Interviewer: The target is the response regulator receiver protein from Spirochaeta thermophila.

Target sequence: MRVLVVEDEFLSREKLSAFFSRYGAVDSAPSGQKARVLFERAIEEGLPYDCISVDLHLPDEDGLSLLASFIRREQEIGGGWFSKKLVISGDTQRNVVESAVRTGCDAYIAKPIRFKVLEERMRLIFR

Starting nanobody, numbered sequentially like the target: DVQLVESGGGSVQAGGSLRLSCAASGKTDSIFAMGWFRQAPGKEREGVAAGFTGSGSTYYADSVKGRFTVSLDNAENTVYLQMNSLKPEDTALYYCAALEGVDDDGILIIFDRYWGQGTQVTVSS

Here is the predicted structure of the unmutated complex.
Amino acid sequence: MRVLVVEDEFLSREKLSAFFSRYGAVDSAPSGQKARVLFERAIEEGLPYDCISVDLHLPDEDGLSLLASFIRREQEIGGGWFSKKLVISGDTQRNVVESAVRTGCDAYIAKPIRFKVLEERMRLIFR
Amino acid sequence: DVQLVESGGGSVQAGGSLRLSCAASGKTDSIFAMGWFRQAPGKEREGVAAGFTGSGSTYYADSVKGRFTVSLDNAENTVYLQMNSLKPEDTALYYCAALEGVDDDGILIIFDRYWGQGTQVTVSS
Repeated sequence: MRVLVVEDEFLSREKLSAFFSRYGAVDSAPSGQKARVLFERAIEEGLPYDCISVDLHLPDEDGLSLLASFIRREQEIGGGWFSKKLVISGDTQRNVVESAVRTGCDAYIAKPIRFKVLEERMRLIFR
Repeated sequence: DVQLVESGGGSVQAGGSLRLSCAASGKTDSIFAMGWFRQAPGKEREGVAAGFTGSGSTYYADSVKGRFTVSLDNAENTVYLQMNSLKPEDTALYYCAALEGVDDDGILIIFDRYWGQGTQVTVSS
């Protein structure tokens, strides 16, 4: 499994990367711009990401906008391949969760991240 | 598991109306949203309308906005699609969809999607 972690806060990015590394190869990006570069490079290499984890609050763009662009790009490529989209946020308001659903997320993860809970649920996310 | 059964499809003349319904059964207590997709011959499946169980918010494709109304009956786990001012381009196989949100005390919500068998809608000129 190949994972992209998009998170601007250093400690959170390192914790997420360490968590996902038990499931496969992990790349991380501190911004939407860097995430886009890595996403396109993975496609060019023929090894696209299986999972993309995005914090909603990035320094340069809205995290849902970033995810929407990745979904559009995957649709354009075709072939039935789609990565799992995990949204990470400190916001638990229902309207924010609904916005993430409309964008196409597969899971919504509230901060602070309970990694034991996430570990127990990984099978459900990737079934 | 969630099972979905659509009904109410059929043939109508352009300008007519139909009402689709879809009942969910099984483990329905965590349904987060219900809605409708459609697939016309030779085209990809597209979203038509959806409603969220918590907020009651509804969403529509631009092509059906103002003509179609989606509604949810949370007590019956049923979603309806009232289709008015039907056009030949609305002809399609209409699928019910349900989104289950598996929630772990608001910490982690995992979304899983279920599909019905589809019900045919045919609009003749």

Designer: Every structure and binding effect here is computed, not measured.

Interviewer: Binder S55, in CDR2, hydrogen-bonds to target E98. What's your call on S55→T: keep, cut, or indifferent?

Designer: Indifferent; predicted binding is flat, so S55 stays. Threonine rests against target R94 instead, and binder R113 gains a hydrogen bond to target C105's backbone. These changes may cancel out.

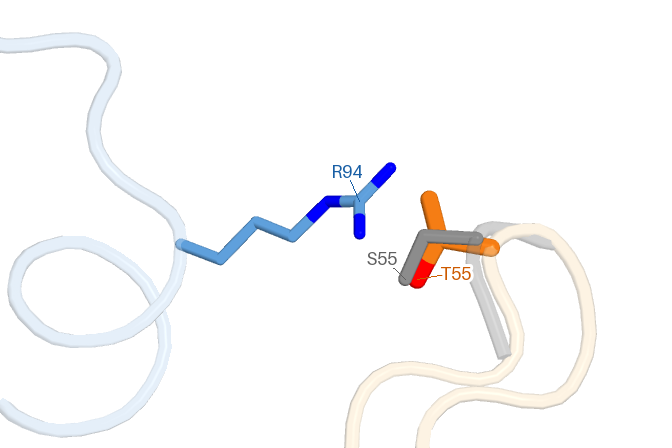
S55→T near target R94, with the old side chain gray, the new orange and target residues blue. Each close-up shows one of several predicted models, with close polar atoms joined by dashes; the description keeps to bonds found in a majority of the models.

Interviewer: In CDR3, I107 touches target R114 and pairs backbones with target A110. Will I107→S let the binder engage more strongly?

Designer: No, about as strongly in the prediction, so I107 stays. Serine only grazes that area, and binder L99 and L108 lose some packing. Those contacts seem dispensable.

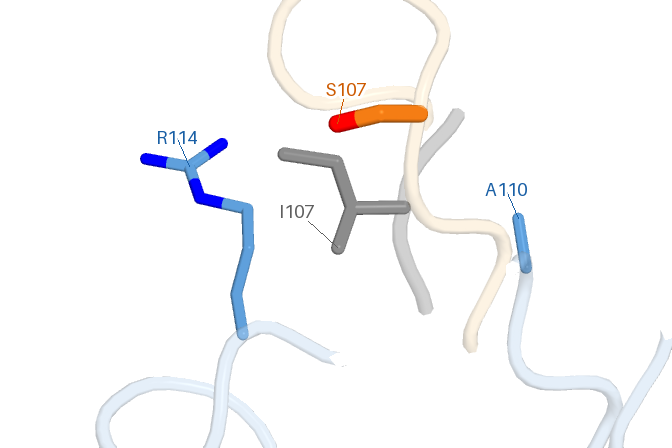
I107→S near target A110 and R114.

Interviewer: CDR2's Y59 lies against target R102. What happens to binding with Y59→R?

Designer: Predicted binding decreases sharply, and no reliable pose emerges. Placing a positive charge beside the target's arginine probably causes repulsion.

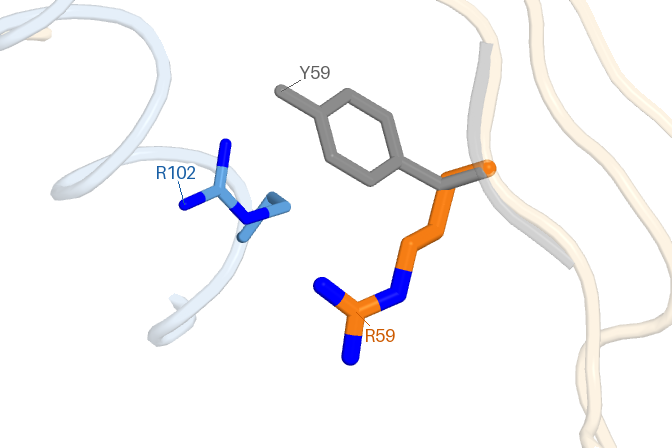
Y59→R near target R102, overlaid on the parent pose.

Interviewer: Consider L108→A, in CDR3, where leucine contacts target I109, L118 and R121. Does it raise, lower, or preserve binding?

Designer: It lowers predicted binding greatly, leaving the placement uncertain. Alanine is probably too short to cover that hydrophobic patch.

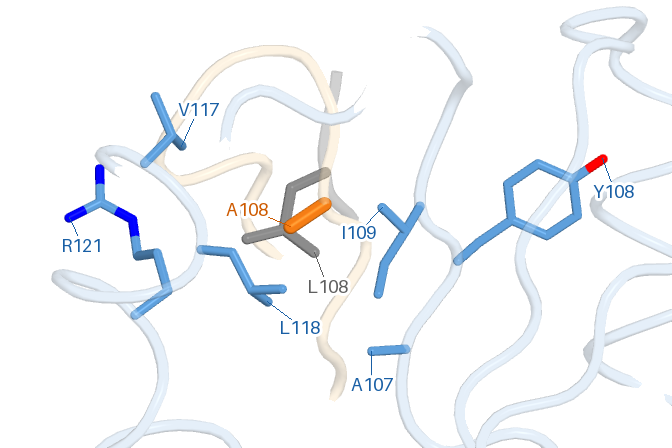
L108→A near target I109, L118 and R121, overlaid on the parent pose.

Interviewer: CDR2's S57 brushes target E98, while CDR3's I110 contacts target R121, L124 and I125. Does S57→E/I110→V bind better or worse than the parent sequence?

Designer: Better, as modelled, and it becomes the parent sequence. Glutamate forms a salt bridge with target R102, despite the like charge of target E98 nearby. Valine still touches target R121 and I125. Binder D105 gains a salt bridge to target R114, while binder D104 loses one to target R121. Neither replacement can take sole credit.

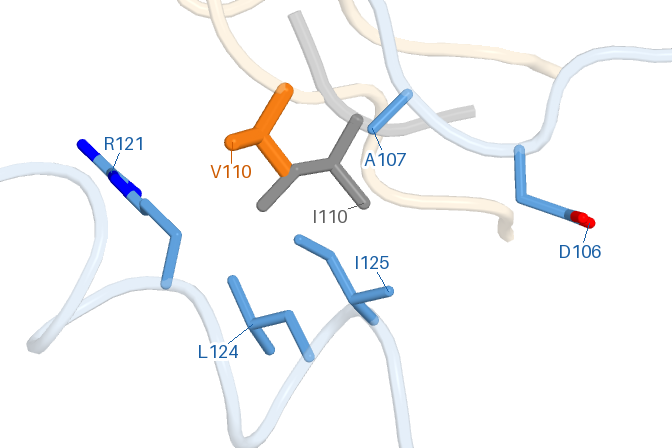
I110→V near target R121, L124 and I125.

Interviewer: CDR1's F32 sits against target R94, V97, E98 and V101. What does F32→N do to the strength of the complex?

Designer: It weakens the predicted complex severely, with no dependable pose. A polar amide probably suits those valines poorly.

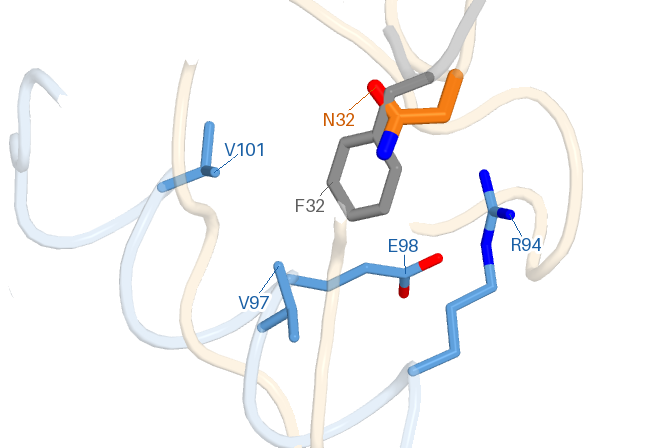
F32→N near target R94, V97, E98 and V101, overlaid on the parent pose.

Interviewer: Binder I109 pairs backbones with target Y108, and binder V110 touches target R121 and I125. Keep, cut, or indifferent on I109→M/V110→W?

Designer: Cut; predicted binding worsens. Methionine retains the backbone bond. Tryptophan contacts target A107 and R121 but no longer I125, and binder V102 loses target R121. The large ring may fit awkwardly, though methionine could share the blame.

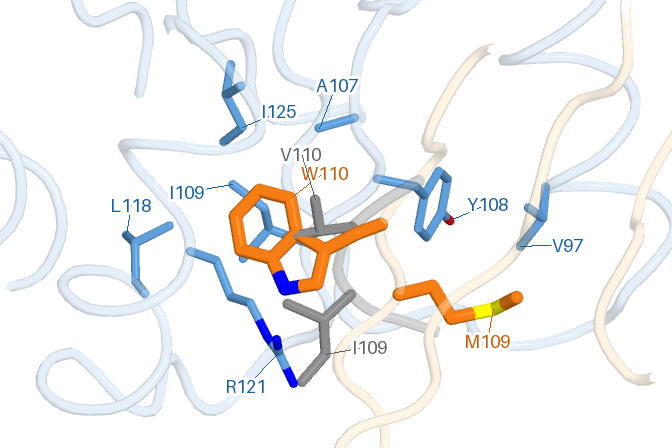
I109→M/V110→W near target A107, Y108, R121 and I125.

Interviewer: CDR2's G54 skims target R94 and E98. Will G54→W make the binder engage more strongly?

Designer: No, far less strongly by prediction, and no convincing pose remains. Tryptophan may be too bulky beside this target helix.

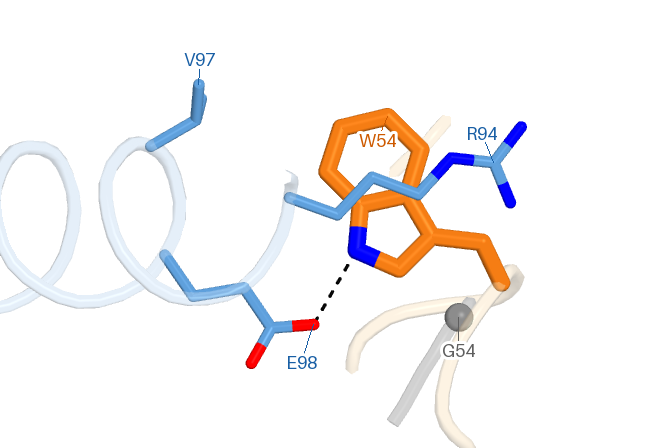
G54→W near target R94, V97 and E98.

Interviewer: CDR2's F52 contacts target E98, V101 and R102, while binder L108 now only grazes target Y108 and I109. What happens with F52→R/L108→P?

Designer: Predicted binding decreases steeply, without a reliable pose. Arginine might repel target R102, and proline might distort CDR3's backbone pairing. This design cannot separate the two.

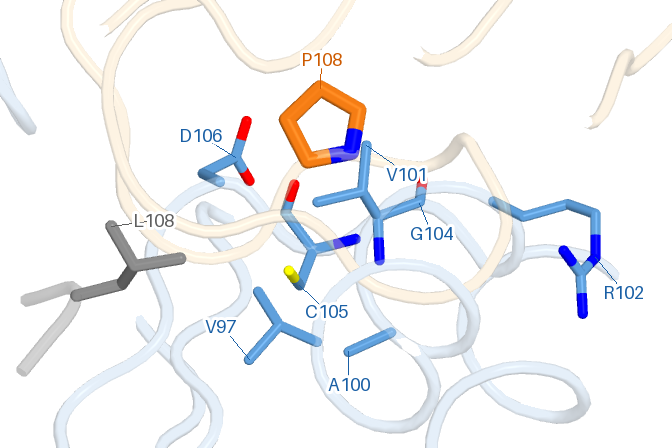
L108→P near target V101, C105 and D106, overlaid on the parent pose.

Interviewer: Consider D112→Y, in CDR3, where aspartate touches target L124. Does it raise, lower, or preserve binding?

Designer: It raises predicted binding greatly, giving a new parent sequence. Yet tyrosine makes no lasting target contact. The pose shifts: binder V102 reaches target V97, binder D103 forms a salt bridge with target R121, and binder I109 loses its backbone bond to target Y108. The benefit may be indirect, through how the loop settles.

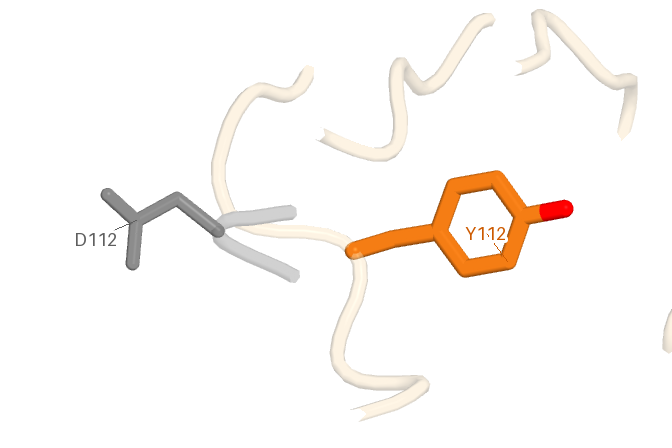
D112→Y, with the old binder overlaid on the new pose.

Interviewer: CDR2's T53 hydrogen-bonds to target R94. Does T53→E leave binding better or worse?

Designer: Worse, in the prediction. Glutamate hardly reaches target R94, so the hydrogen bond goes with no salt bridge in return. Opposite charges presumably help only when the geometry fits.

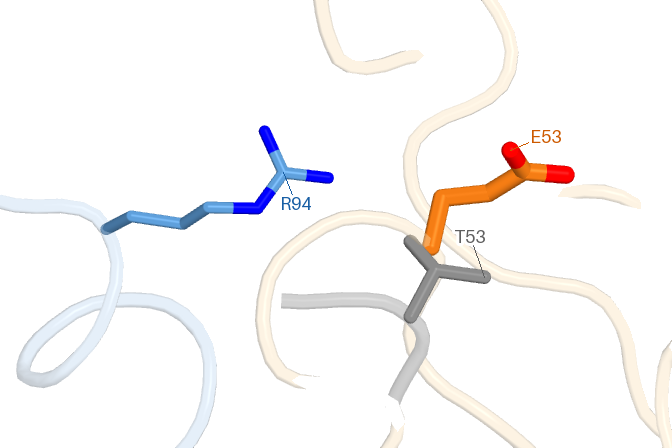
T53→E near target R94.

Interviewer: CDR1's I31 brushes target R94, and CDR3's R113 brushes target L124. What does I31→Q/R113→Y do to the complex?

Designer: It weakens the modelled complex greatly. Glutamine holds no stable contact, and tyrosine only grazes target R127. The pose moves, adding some hydrophobic packing but breaking binder D103's salt bridge and binder F52's contact with target R102. Those losses may matter, but neither replacement is isolated.

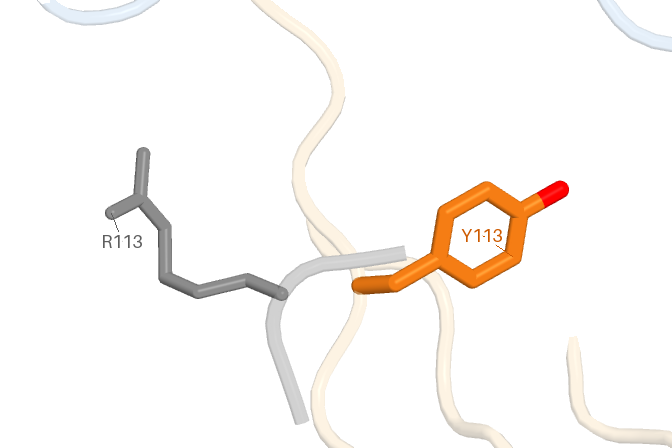
R113→Y, with the old binder overlaid on the new pose.

Interviewer: Binder E57 forms a salt bridge with target R102, close to target E98. Your call on E57→S?

Designer: Indifferent; predicted binding is flat, so E57 stays. Serine hydrogen-bonds to target R102 and avoids the like charge, plausibly an even trade. The salt bridge therefore looks optional.

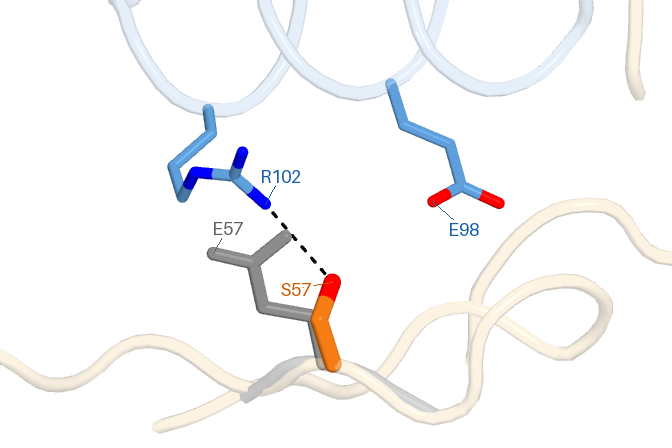
E57→S near target E98 and R102.

Interviewer: Binder F32 covers target R94, V97, E98 and V101, with a backbone hydrogen bond to that arginine. Binder G54 skims target R94 and E98, and binder E57 pairs with target R102. Will F32→A/G54→I/E57→D engage more strongly?

Designer: Yes, more strongly as predicted, and this becomes the parent sequence. Alanine has no persistent contact, isoleucine leans on target R94, and aspartate keeps the salt bridge. The pose shifts, bringing framework E44 against target F82 and pairing binder L108's backbone with target A110, while binder T53 loses its hydrogen bond. Isoleucine may partly compensate for the missing ring, though individual credit is unclear. Evidently, this arrangement needs no phenylalanine at binder position 32.

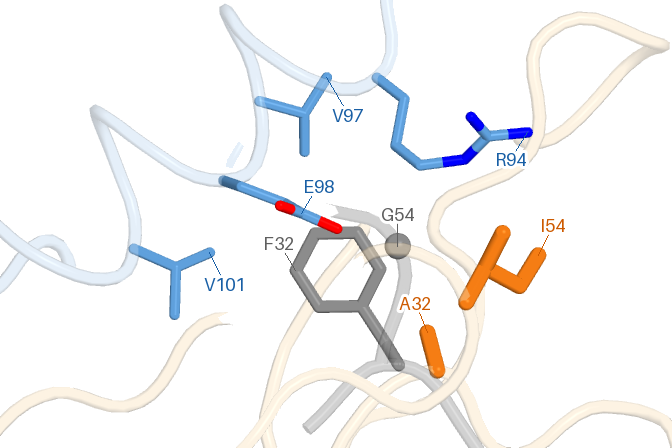
F32→A/G54→I near target R94, V97, E98 and V101.

Interviewer: Binder F52 rests on target E98 and V101, and binder L108 has that backbone bond to target A110. What happens with F52→L/L108→F?

Designer: Predicted binding decreases sharply, with no trustworthy pose. Both positions remain hydrophobic, so shape probably matters, although either replacement could be responsible.

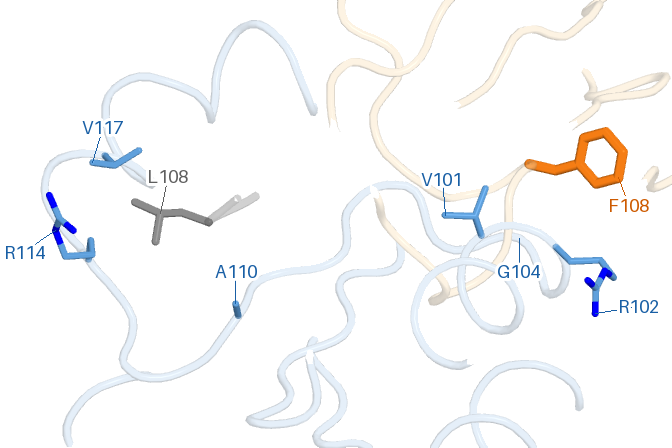
L108→F near target A110, R114 and V117, overlaid on the parent pose.

Interviewer: In CDR3, L99 touches target V101, V102 has no regular partner, and F111 contacts target A107, R121, L124 and I125. Does L99→V/V102→A/F111→Y raise, lower, or preserve binding?

Designer: It lowers predicted binding greatly, and the placement becomes uncertain. Tyrosine may bury a hydroxyl unfavorably, or valine may fall short of target V101; the effects cannot be disentangled.

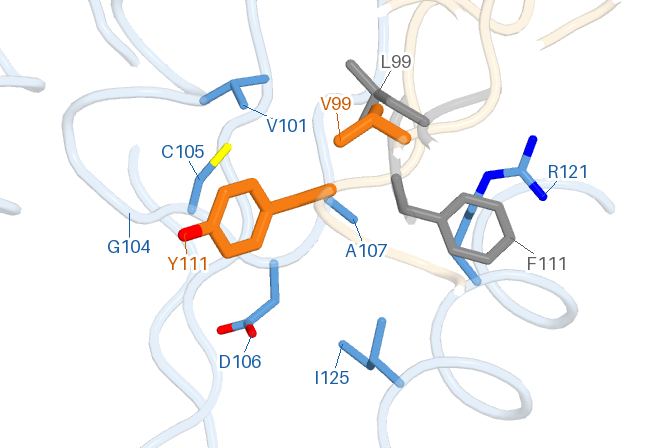
L99→V/F111→Y near target V101, A107, R121 and I125.

Interviewer: Binder V102 and D104 lack consistent target contacts, and binder L108 still bonds to target A110's backbone. Is V102→Q/D104→Q/L108→Y better or worse?

Designer: Far worse, by prediction. Neither glutamine finds a steady partner. Tyrosine contacts target V97 and Y108, pairing backbones with the latter. Despite gains elsewhere, binder I109 loses target V117 and L118, and binder V110 loses target V97. CDR3 may have slipped out of register, though no single replacement can be blamed.

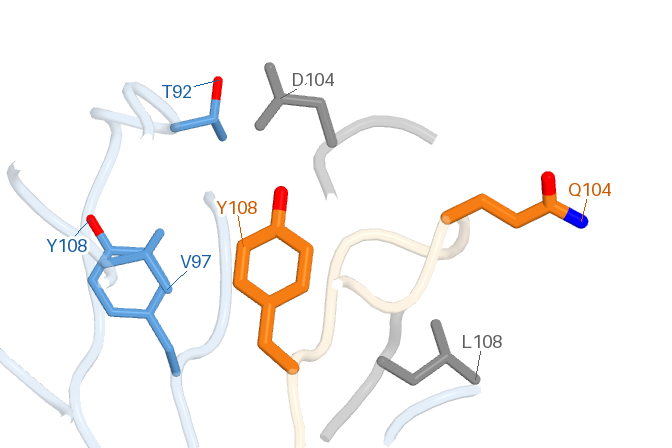
D104→Q/L108→Y near target T92, V97 and Y108, with the old binder overlaid on the new pose.

Interviewer: Which design comes out best overall?

Designer: The one carrying F32→A/G54→I/S57→D/I110→V/D112→Y. It is predicted to bind far better than the start, with a confidently modelled interface.

Final sequence: DVQLVESGGGSVQAGGSLRLSCAASGKTDSIAAMGWFRQAPGKEREGVAAGFTISGDTYYADSVKGRFTVSLDNAENTVYLQMNSLKPEDTALYYCAALEGVDDDGILIVFYRYWGQGTQVTVSS

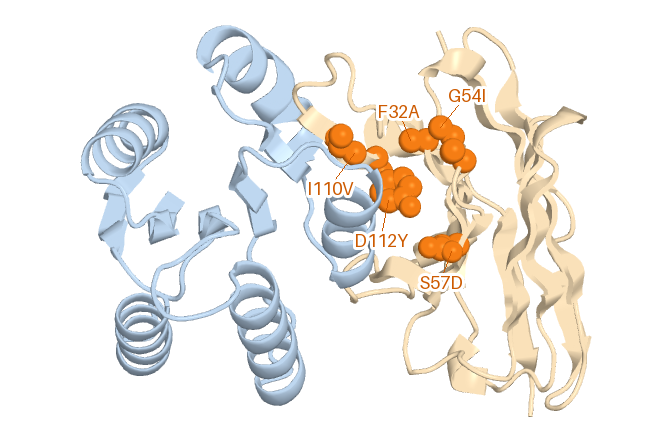
The final complex, with the target pale blue, the binder pale orange and side chains differing from the start as orange spheres.

Interviewer: What does this target want from a binder?

Designer: The predictions favor a hydrophobic CDR3 stretch running along a target strand. Binder L108 and V110 pair backbones with target A110 and Y108. Binder I109 covers target I109, V117 and L118, while binder F111 sits among target A107, R121, L124 and I125. Tyrosine is favored over aspartate at binder position 112.

Along the target helix bearing R94 to R102, the predictions favor nonpolar packing from binder I54, F52 and L99, plus the ring of binder Y59. Binder position 57 accepts an acid or serine facing target R102.

They disfavor arginine at binder position 59, asparagine at 32, glutamate at 53 and tryptophan at 54. Every design replacing binder L108 or F52 fares far worse, though only L108→A is isolated, so keeping both is the cautious choice.